Nanobody substitutions against a DUF1428 domain-containing protein

The target is a DUF1428 domain-containing protein from a Gammaproteobacteria bacterium: MNYIDCFIVPIPAARLDDYRDMAALARKVWLDHGALDYQEYLADDVPDGQVTSLPMSVRLEDGEIIGIGIVHYTSREHRDKVMQAVMADERMTQCMQPETLPFDGQRMIWGGFSPLTGIGD

The starting nanobody, numbered sequentially along its chain, is: QVQLVESGGGLVQAGGSLRLSCTASGRTDGIYRMAWFRQAPGKERDRVSAIFLANGLTWYHDSVKGRFTISRDNAKNTVYLQMNSLKPEDTAVYYCAASDLRGGPFGAEYAYWGQGTQVTVSS

Predicted structure:
Amino acid sequence: MNYIDCFIVPIPAARLDDYRDMAALARKVWLDHGALDYQEYLADDVPDGQVTSLPMSVRLEDGEIIGIGIVHYTSREHRDKVMQAVMADERMTQCMQPETLPFDGQRMIWGGFSPLTGIGD
Amino acid sequence: QVQLVESGGGLVQAGGSLRLSCTASGRTDGIYRMAWFRQAPGKERDRVSAIFLANGLTWYHDSVKGRFTISRDNAKNTVYLQMNSLKPEDTAVYYCAASDLRGGPFGAEYAYWGQGTQVTVSS
């Protein structure tokens, strides 16, 4: 697997069931459009930190938990194609309206990463 | 590397209409949503309306619902804001903004902003 997206989400604990439903839909939409894999994880043992931390990166608030996600693609070009198709899919654009999101979208962080080659690949 | 250029602002009497345009140029293939924001003097910038470019899904702030209409012409990389029944409280600088896939699909962030166009509604 050559390219990934990684994201970090501050999830209100009270909205976790709603978040799970949206994540399941998102996983289906990404896979339908050709992502190689889509996985999400919830915080279990995540330190608060002092200088920096995962909670600090999203300005985690009281009553929230951190989720992370990873999406796999064959290449940067494949990732961009999948992302364009996902953003055109009505299932996703319907749930992306700010008033319906089960989390604060402004504090979500997202980025694409290429493989670090030469470490035993 | 996307430029947004607004046009169509001006002075209009209360009850009148204006149509704003925003044309995107440059590397526009990652843009999936465009929006209009406005900022009155001394106030925070507020989102007025938004549209998803691929499927045309729209959103409106309650203060403009029924009076303003956002639309798109994808062949021209242009979105429009038709503003009807204008009120003095609609007076603001109106900004075009665009969301890009590089910032992720769920973010509220708008990566690109126009310079703004003044709309003044006189009573």

All structures and outcomes here come from computation, not from experiment.

Step 1 is N55T, and predicted binding is about unchanged. In the binder's CDR2, Asn55 hydrogen-bonds to target Thr93, whereas threonine rests against target Ala88 and Glu90. Binder Tyr32 also loses target Met96. The gains and losses may cancel, and the starting design remains the reference, the best design so far.

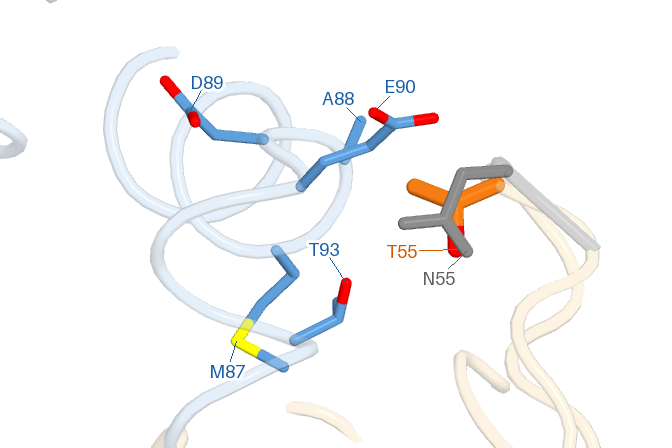
N55T near target Ala88, Glu90 and Thr93, with the old side chain gray, the new one orange and target residues blue. Throughout, dashed lines are the polar contacts of just the one model drawn; the discussion ignores those that don't recur across predictions.

Step 2, N55T+L57V+S99L, likely makes a tighter binder and becomes the reference. This time Thr55 keeps the hydrogen bond to target Thr93 while lying against Ala88, Asp89 and Glu90. Binder Val57 retains leucine's contacts with target Thr93 and Gln94 and adds Glu90, while binder position 99 has no lasting contact either way. Short, branched side chains may fit this stretch well together, since N55T alone brings no gain.

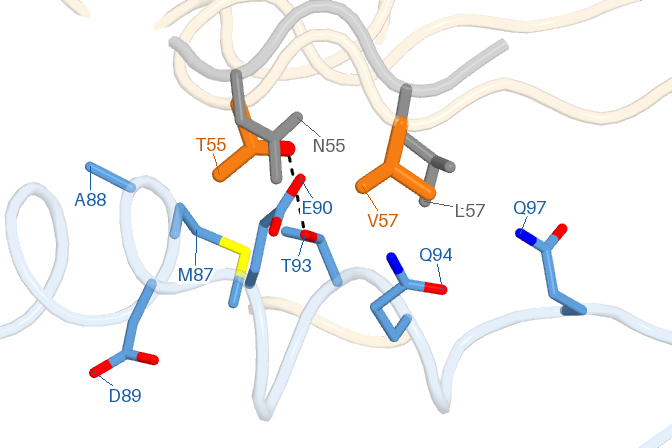
N55T and L57V beside target Ala88, Glu90, Thr93 and Gln94.

In step 3, predicted binding with G107S+A108L improves, and both CDR3 substitutions carry forward. Binder Ala108 only grazes target Gly105 and Gln106. Leucine sits against both, reaches Pro98 and Glu99, and forms a backbone-to-backbone hydrogen bond with Gly105. Binder Ser107 stays peripheral. Binder Arg33 gains target Pro98 and a salt bridge to Glu99, although some CDR2 contacts lapse. Leucine plausibly fills open space, but it is not tested alone.

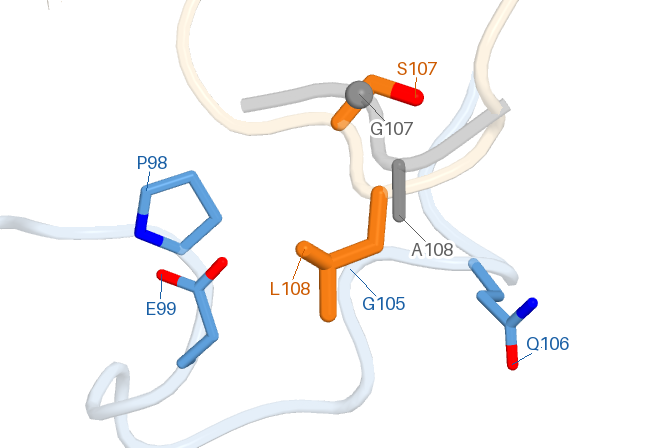
G107S and A108L with target Pro98, Glu99, Gly105 and Gln106.

If the binder takes on R33K+G103E in step 4, its engagement will likely be impaired, so the reference stands. Arg33 in CDR1 hydrogen-bonds to target Gln97, lies against Pro98 and pairs with Glu99, while lysine merely brushes Met96. Binder Leu108 also loses target Pro98 and Glu99. Binder position 103 skims target Trp110 either way. Positive charge alone may be no substitute for arginine's broad guanidinium group, though the added glutamate could contribute.

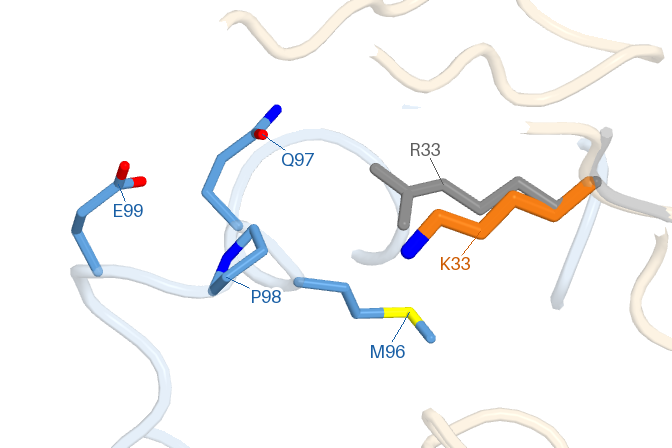
R33K with target Met96, Gln97, Pro98 and Glu99.

When step 5 puts F52S+G104N into the binder, predicted affinity falls sharply, and neither is kept. In the reference, binder Phe52 covers target Met87, Thr93 and Gln97, and binder Gly104 lightly touches target Trp110. The variant cannot be placed reliably, so the loss of aromatic packing is only a possible cause.

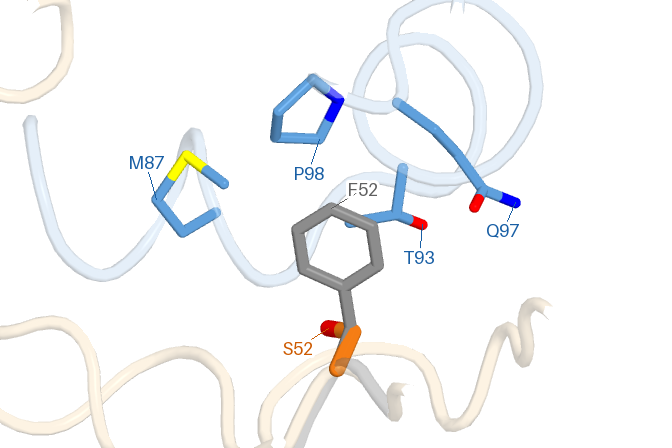
F52S laid onto the earlier design's pose, near target Met87, Thr93 and Gln97.

Step 6 is A54V+S107E+L108Y, and predicted binding is greatly weakened, leaving the reference in place. Beforehand, binder Ala54 meets target Ala88, and binder Ser107 and Leu108 lie by target Pro98 and Gly105. All three replacements are larger and might crowd the interface, but there is no dependable model of the complex to show it.

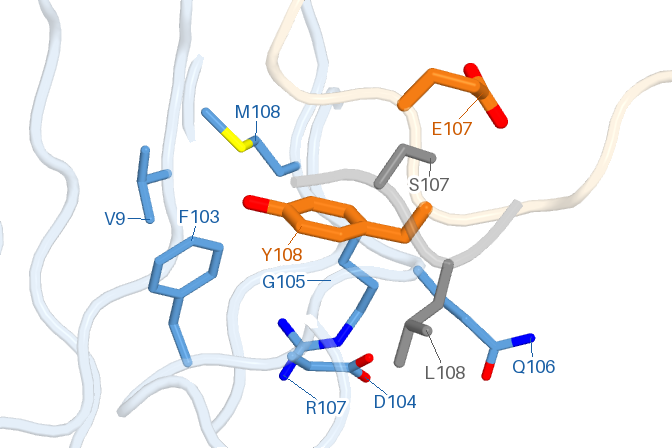
S107E and L108Y near target Phe103, Gly105, Gln106 and Met108.

Step 7, F52Y, likely gives a tighter binder and is carried forward. Tyrosine meets the same target residues as phenylalanine: Met87, Thr93 and Gln97. Its hydroxyl may suit the polar threonine and glutamine while the ring preserves the packing, but no new hydrogen bond appears to explain the gain.

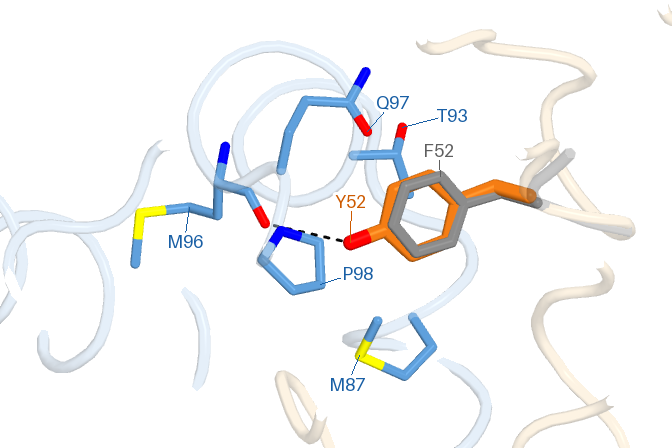
F52Y with target Met87, Thr93 and Gln97.

In step 8, predicted binding with S107N worsens greatly, so serine stays. Where serine just brushes target Pro98 and Gly105, asparagine hydrogen-bonds to the backbone of target Met108. Meanwhile binder Tyr52 loses target Met87, and binder Thr55 loses its packing against target Thr93. Accommodating the new bond may pull CDR2 out of its fit.

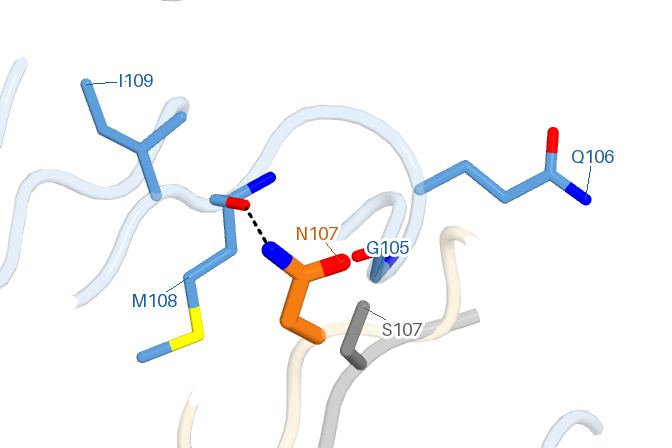
S107N beside target Gly105, Gln106, Met108 and Ile109.

If the binder takes on A54F+L108T in step 9, its engagement will likely be severely impaired, and the pair is dropped. A large ring replaces the methyl facing target Ala88, and a shorter, polar side chain replaces the leucine spanning target Pro98, Glu99 and Gly105. Crowding or lost coverage could be responsible, but no trustworthy pose emerges.

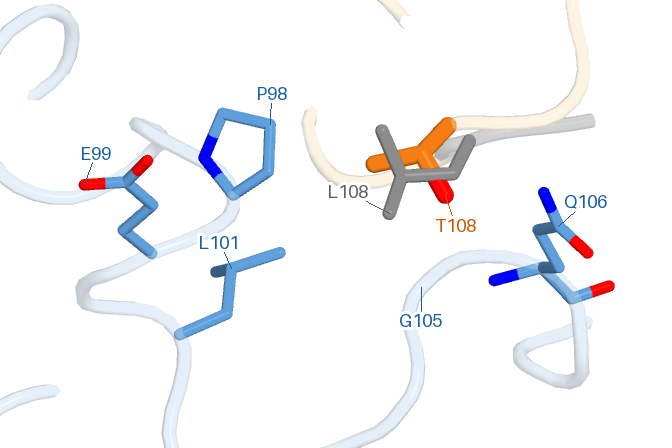
L108T with target Pro98, Glu99, Gly105 and Gln106.

When step 10 introduces R33K+T58G+G104N, expected affinity drops steeply, and the reference is retained. The substitutions remove the arginine paired with target Glu99, add flexibility where the binder's Thr58 backbone bonds to target Gln97, and add bulk near target Trp110. The variant's placement is uncertain, so their effects cannot be separated.

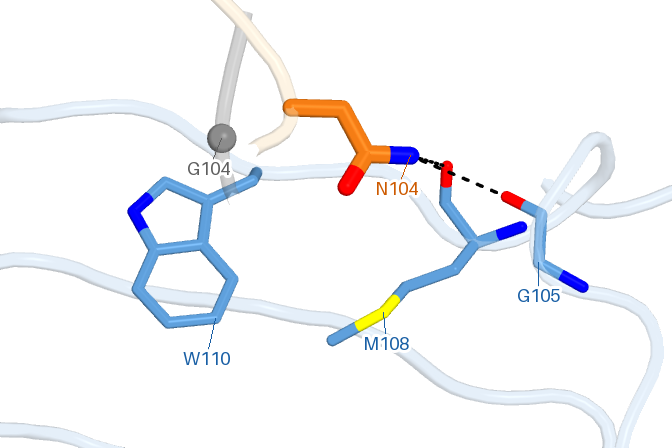
G104N near target Gly105, Met108 and Trp110.

Step 11 is Y52Q+L101P, and modelled binding is much weaker, so neither is adopted. Gln52 bonds to the backbone of target Met87 and touches Met96, but gives up the ring's packing. In CDR3, binder Leu101 lies along target Met83, Gln84 and Met87, a helix that proline hardly reaches. Binder Arg33 loses its contacts too. The new hydrogen bond apparently cannot repay these losses.

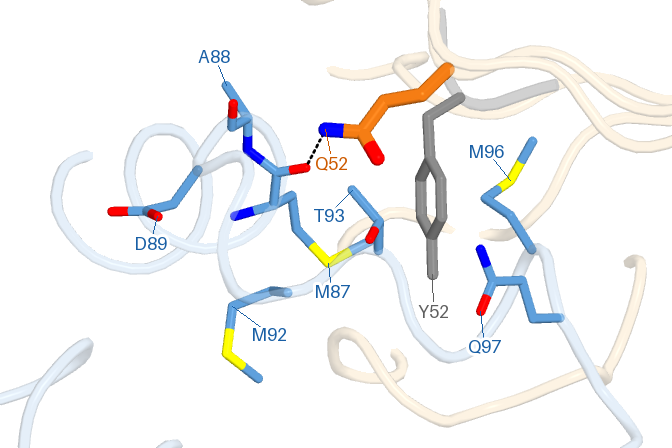
Y52Q with target Met87, Thr93, Met96 and Gln97.

Step 12, V57A+F106M+E109G, likely makes a far looser binder and is set aside. Binder Phe106 nestles among target Trp30, Met92, Met96 and Leu101, whereas methionine meets Met22, Met96, Phe103 and Met108. Binder Ala57 loses target Gln94, binder position 109 remains marginal, and binder Arg33 again disengages. A rigid ring may fill the hydrophobic pocket better than a flexible chain, though that change is not isolated.

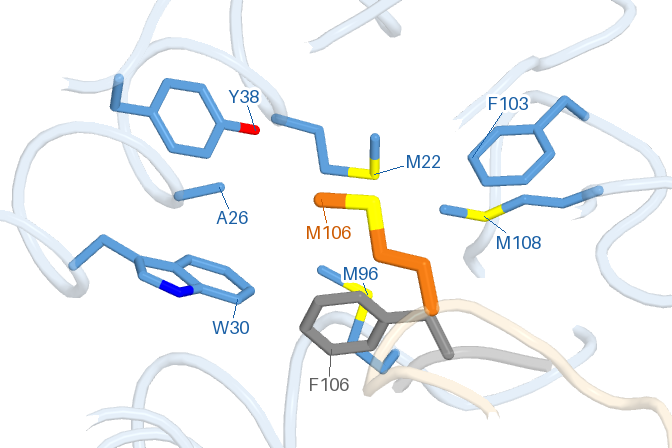
F106M among target Met22, Trp30, Met96, Phe103 and Met108.

In step 13, computed binding with G30N+E109A improves, making this the reference. Binder Gly30 has no stable contact, and asparagine only grazes target Gln84. Binder Ala109, like the glutamate before it, skims target Gly105 and Gln106. These faint contacts do not explain the gain, which might involve loop shape or the removal of a negative charge.

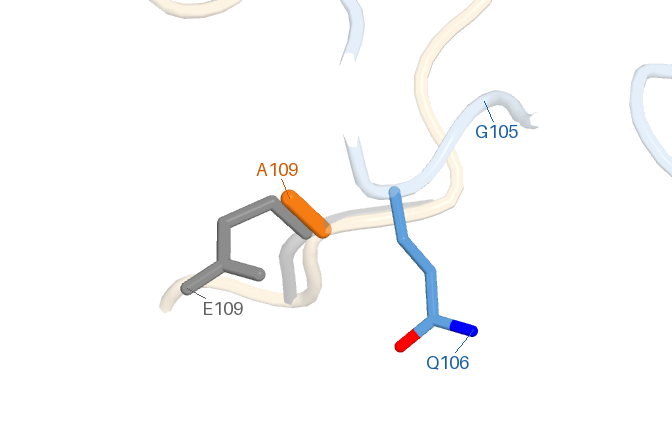
E109A beside target Gly105 and Gln106.

If the binder takes on R33T+W59Y+L108N in step 14, its engagement will likely be badly impaired, so the reference holds. Thr33 keeps none of arginine's contacts, although binder Arg47 takes them up. Tyr59 retains tryptophan's contact with target Glu99, hydrogen-bonds to it and adds Gln97. Asn108 bonds to the backbone of target Gln106 but loses leucine's Glu99 contact and Gly105 hydrogen bond. Binder Tyr52 and Thr55 also shed contacts, and the new polar bonds seem insufficient compensation.

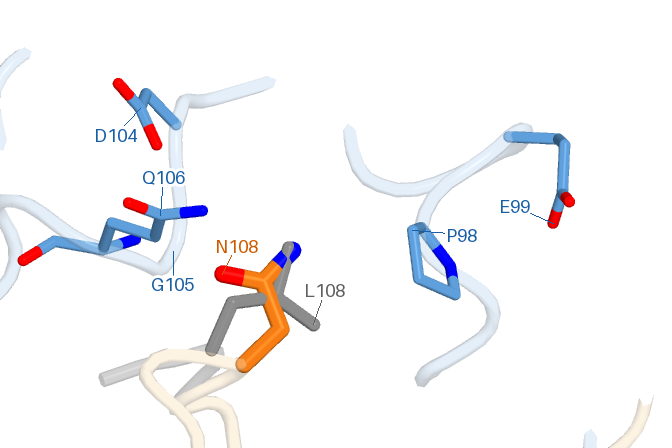
L108N with target Pro98, Glu99, Gly105 and Gln106.

When step 15 puts T55N+V57A into the binder, predicted affinity falls a long way, and the pair is discarded. Asn55 hydrogen-bonds to target Thr93 and the Ala88 backbone but lacks threonine's packing, while Ala57 no longer reaches target Gln94. Binder Arg33 also loses target Gln97 and Pro98. As in step 2, branched side chains appear to suit this stretch together.

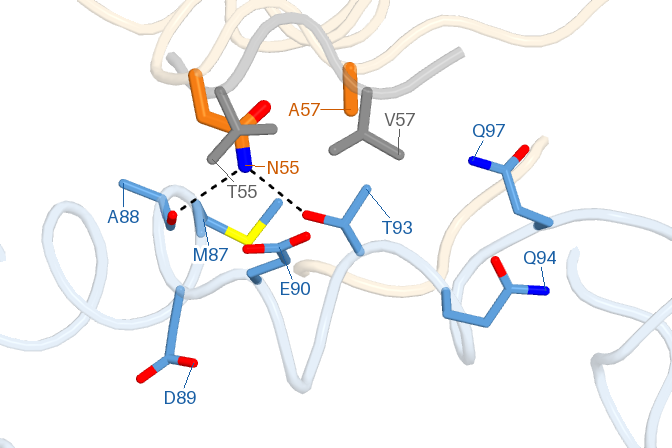
T55N and V57A beside target Ala88, Glu90, Thr93 and Gln94.

Step 16 is A50S+P105I, and predicted binding is greatly weakened, so neither is kept. Binder Pro105 rests against target Trp30, Met87 and Trp110; isoleucine gives up Trp110 for Val86 and Met92. Ser50 loses alanine's faint touch on target Glu99, and binder Asp29 and Leu101 both let go of target Gln84. Proline's rigidity may help shape CDR3, though A50S could share responsibility.

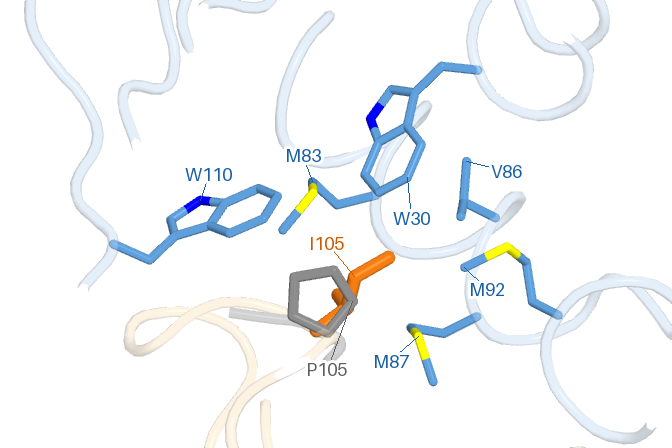
P105I among target Trp30, Val86, Met87, Met92 and Trp110.

The best design overall, predicted to bind far better than the start, carries G30N+F52Y+N55T+L57V+S99L+G107S+A108L+E109A: QVQLVESGGGLVQAGGSLRLSCTASGRTDNIYRMAWFRQAPGKERDRVSAIYLATGVTWYHDSVKGRFTISRDNAKNTVYLQMNSLKPEDTAVYYCAALDLRGGPFSLAYAYWGQGTQVTVSS

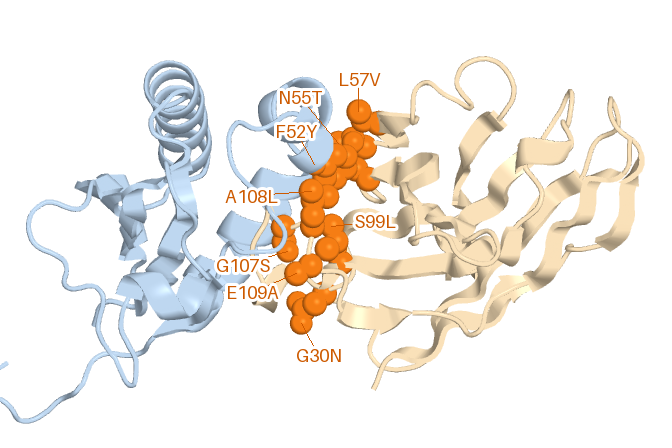
The whole final complex, with the target pale blue, the binder pale orange and side chains that differ from the start as orange spheres.

Against this target, the predictions favor a hydrophobic CDR3. In the confidently modelled final interface, binder Phe106 occupies a pocket that includes target Trp30, Met92, Met96, Phe103 and Trp110, with binder Pro105 alongside. Binder Leu101 covers target Met83 and Met87, and binder Leu108 spans target Pro98, Glu99, Gly105 and Gln106. Elsewhere on the binder, they favor arginine at 33 to pair with target Glu99, an aromatic ring at 52, preferably tyrosine, a small residue at 54, and short, branched side chains at 55 and 57 around target Thr93.

The predictions disfavor asparagine at binder position 107 even on its own. Combined substitutions also suggest avoiding added bulk at binder positions 54 and 104, alanine at 57, and replacements for Arg33 or the hydrophobic CDR3 residues. An extra hydrogen bond is not expected to help when it comes at the cost of packing.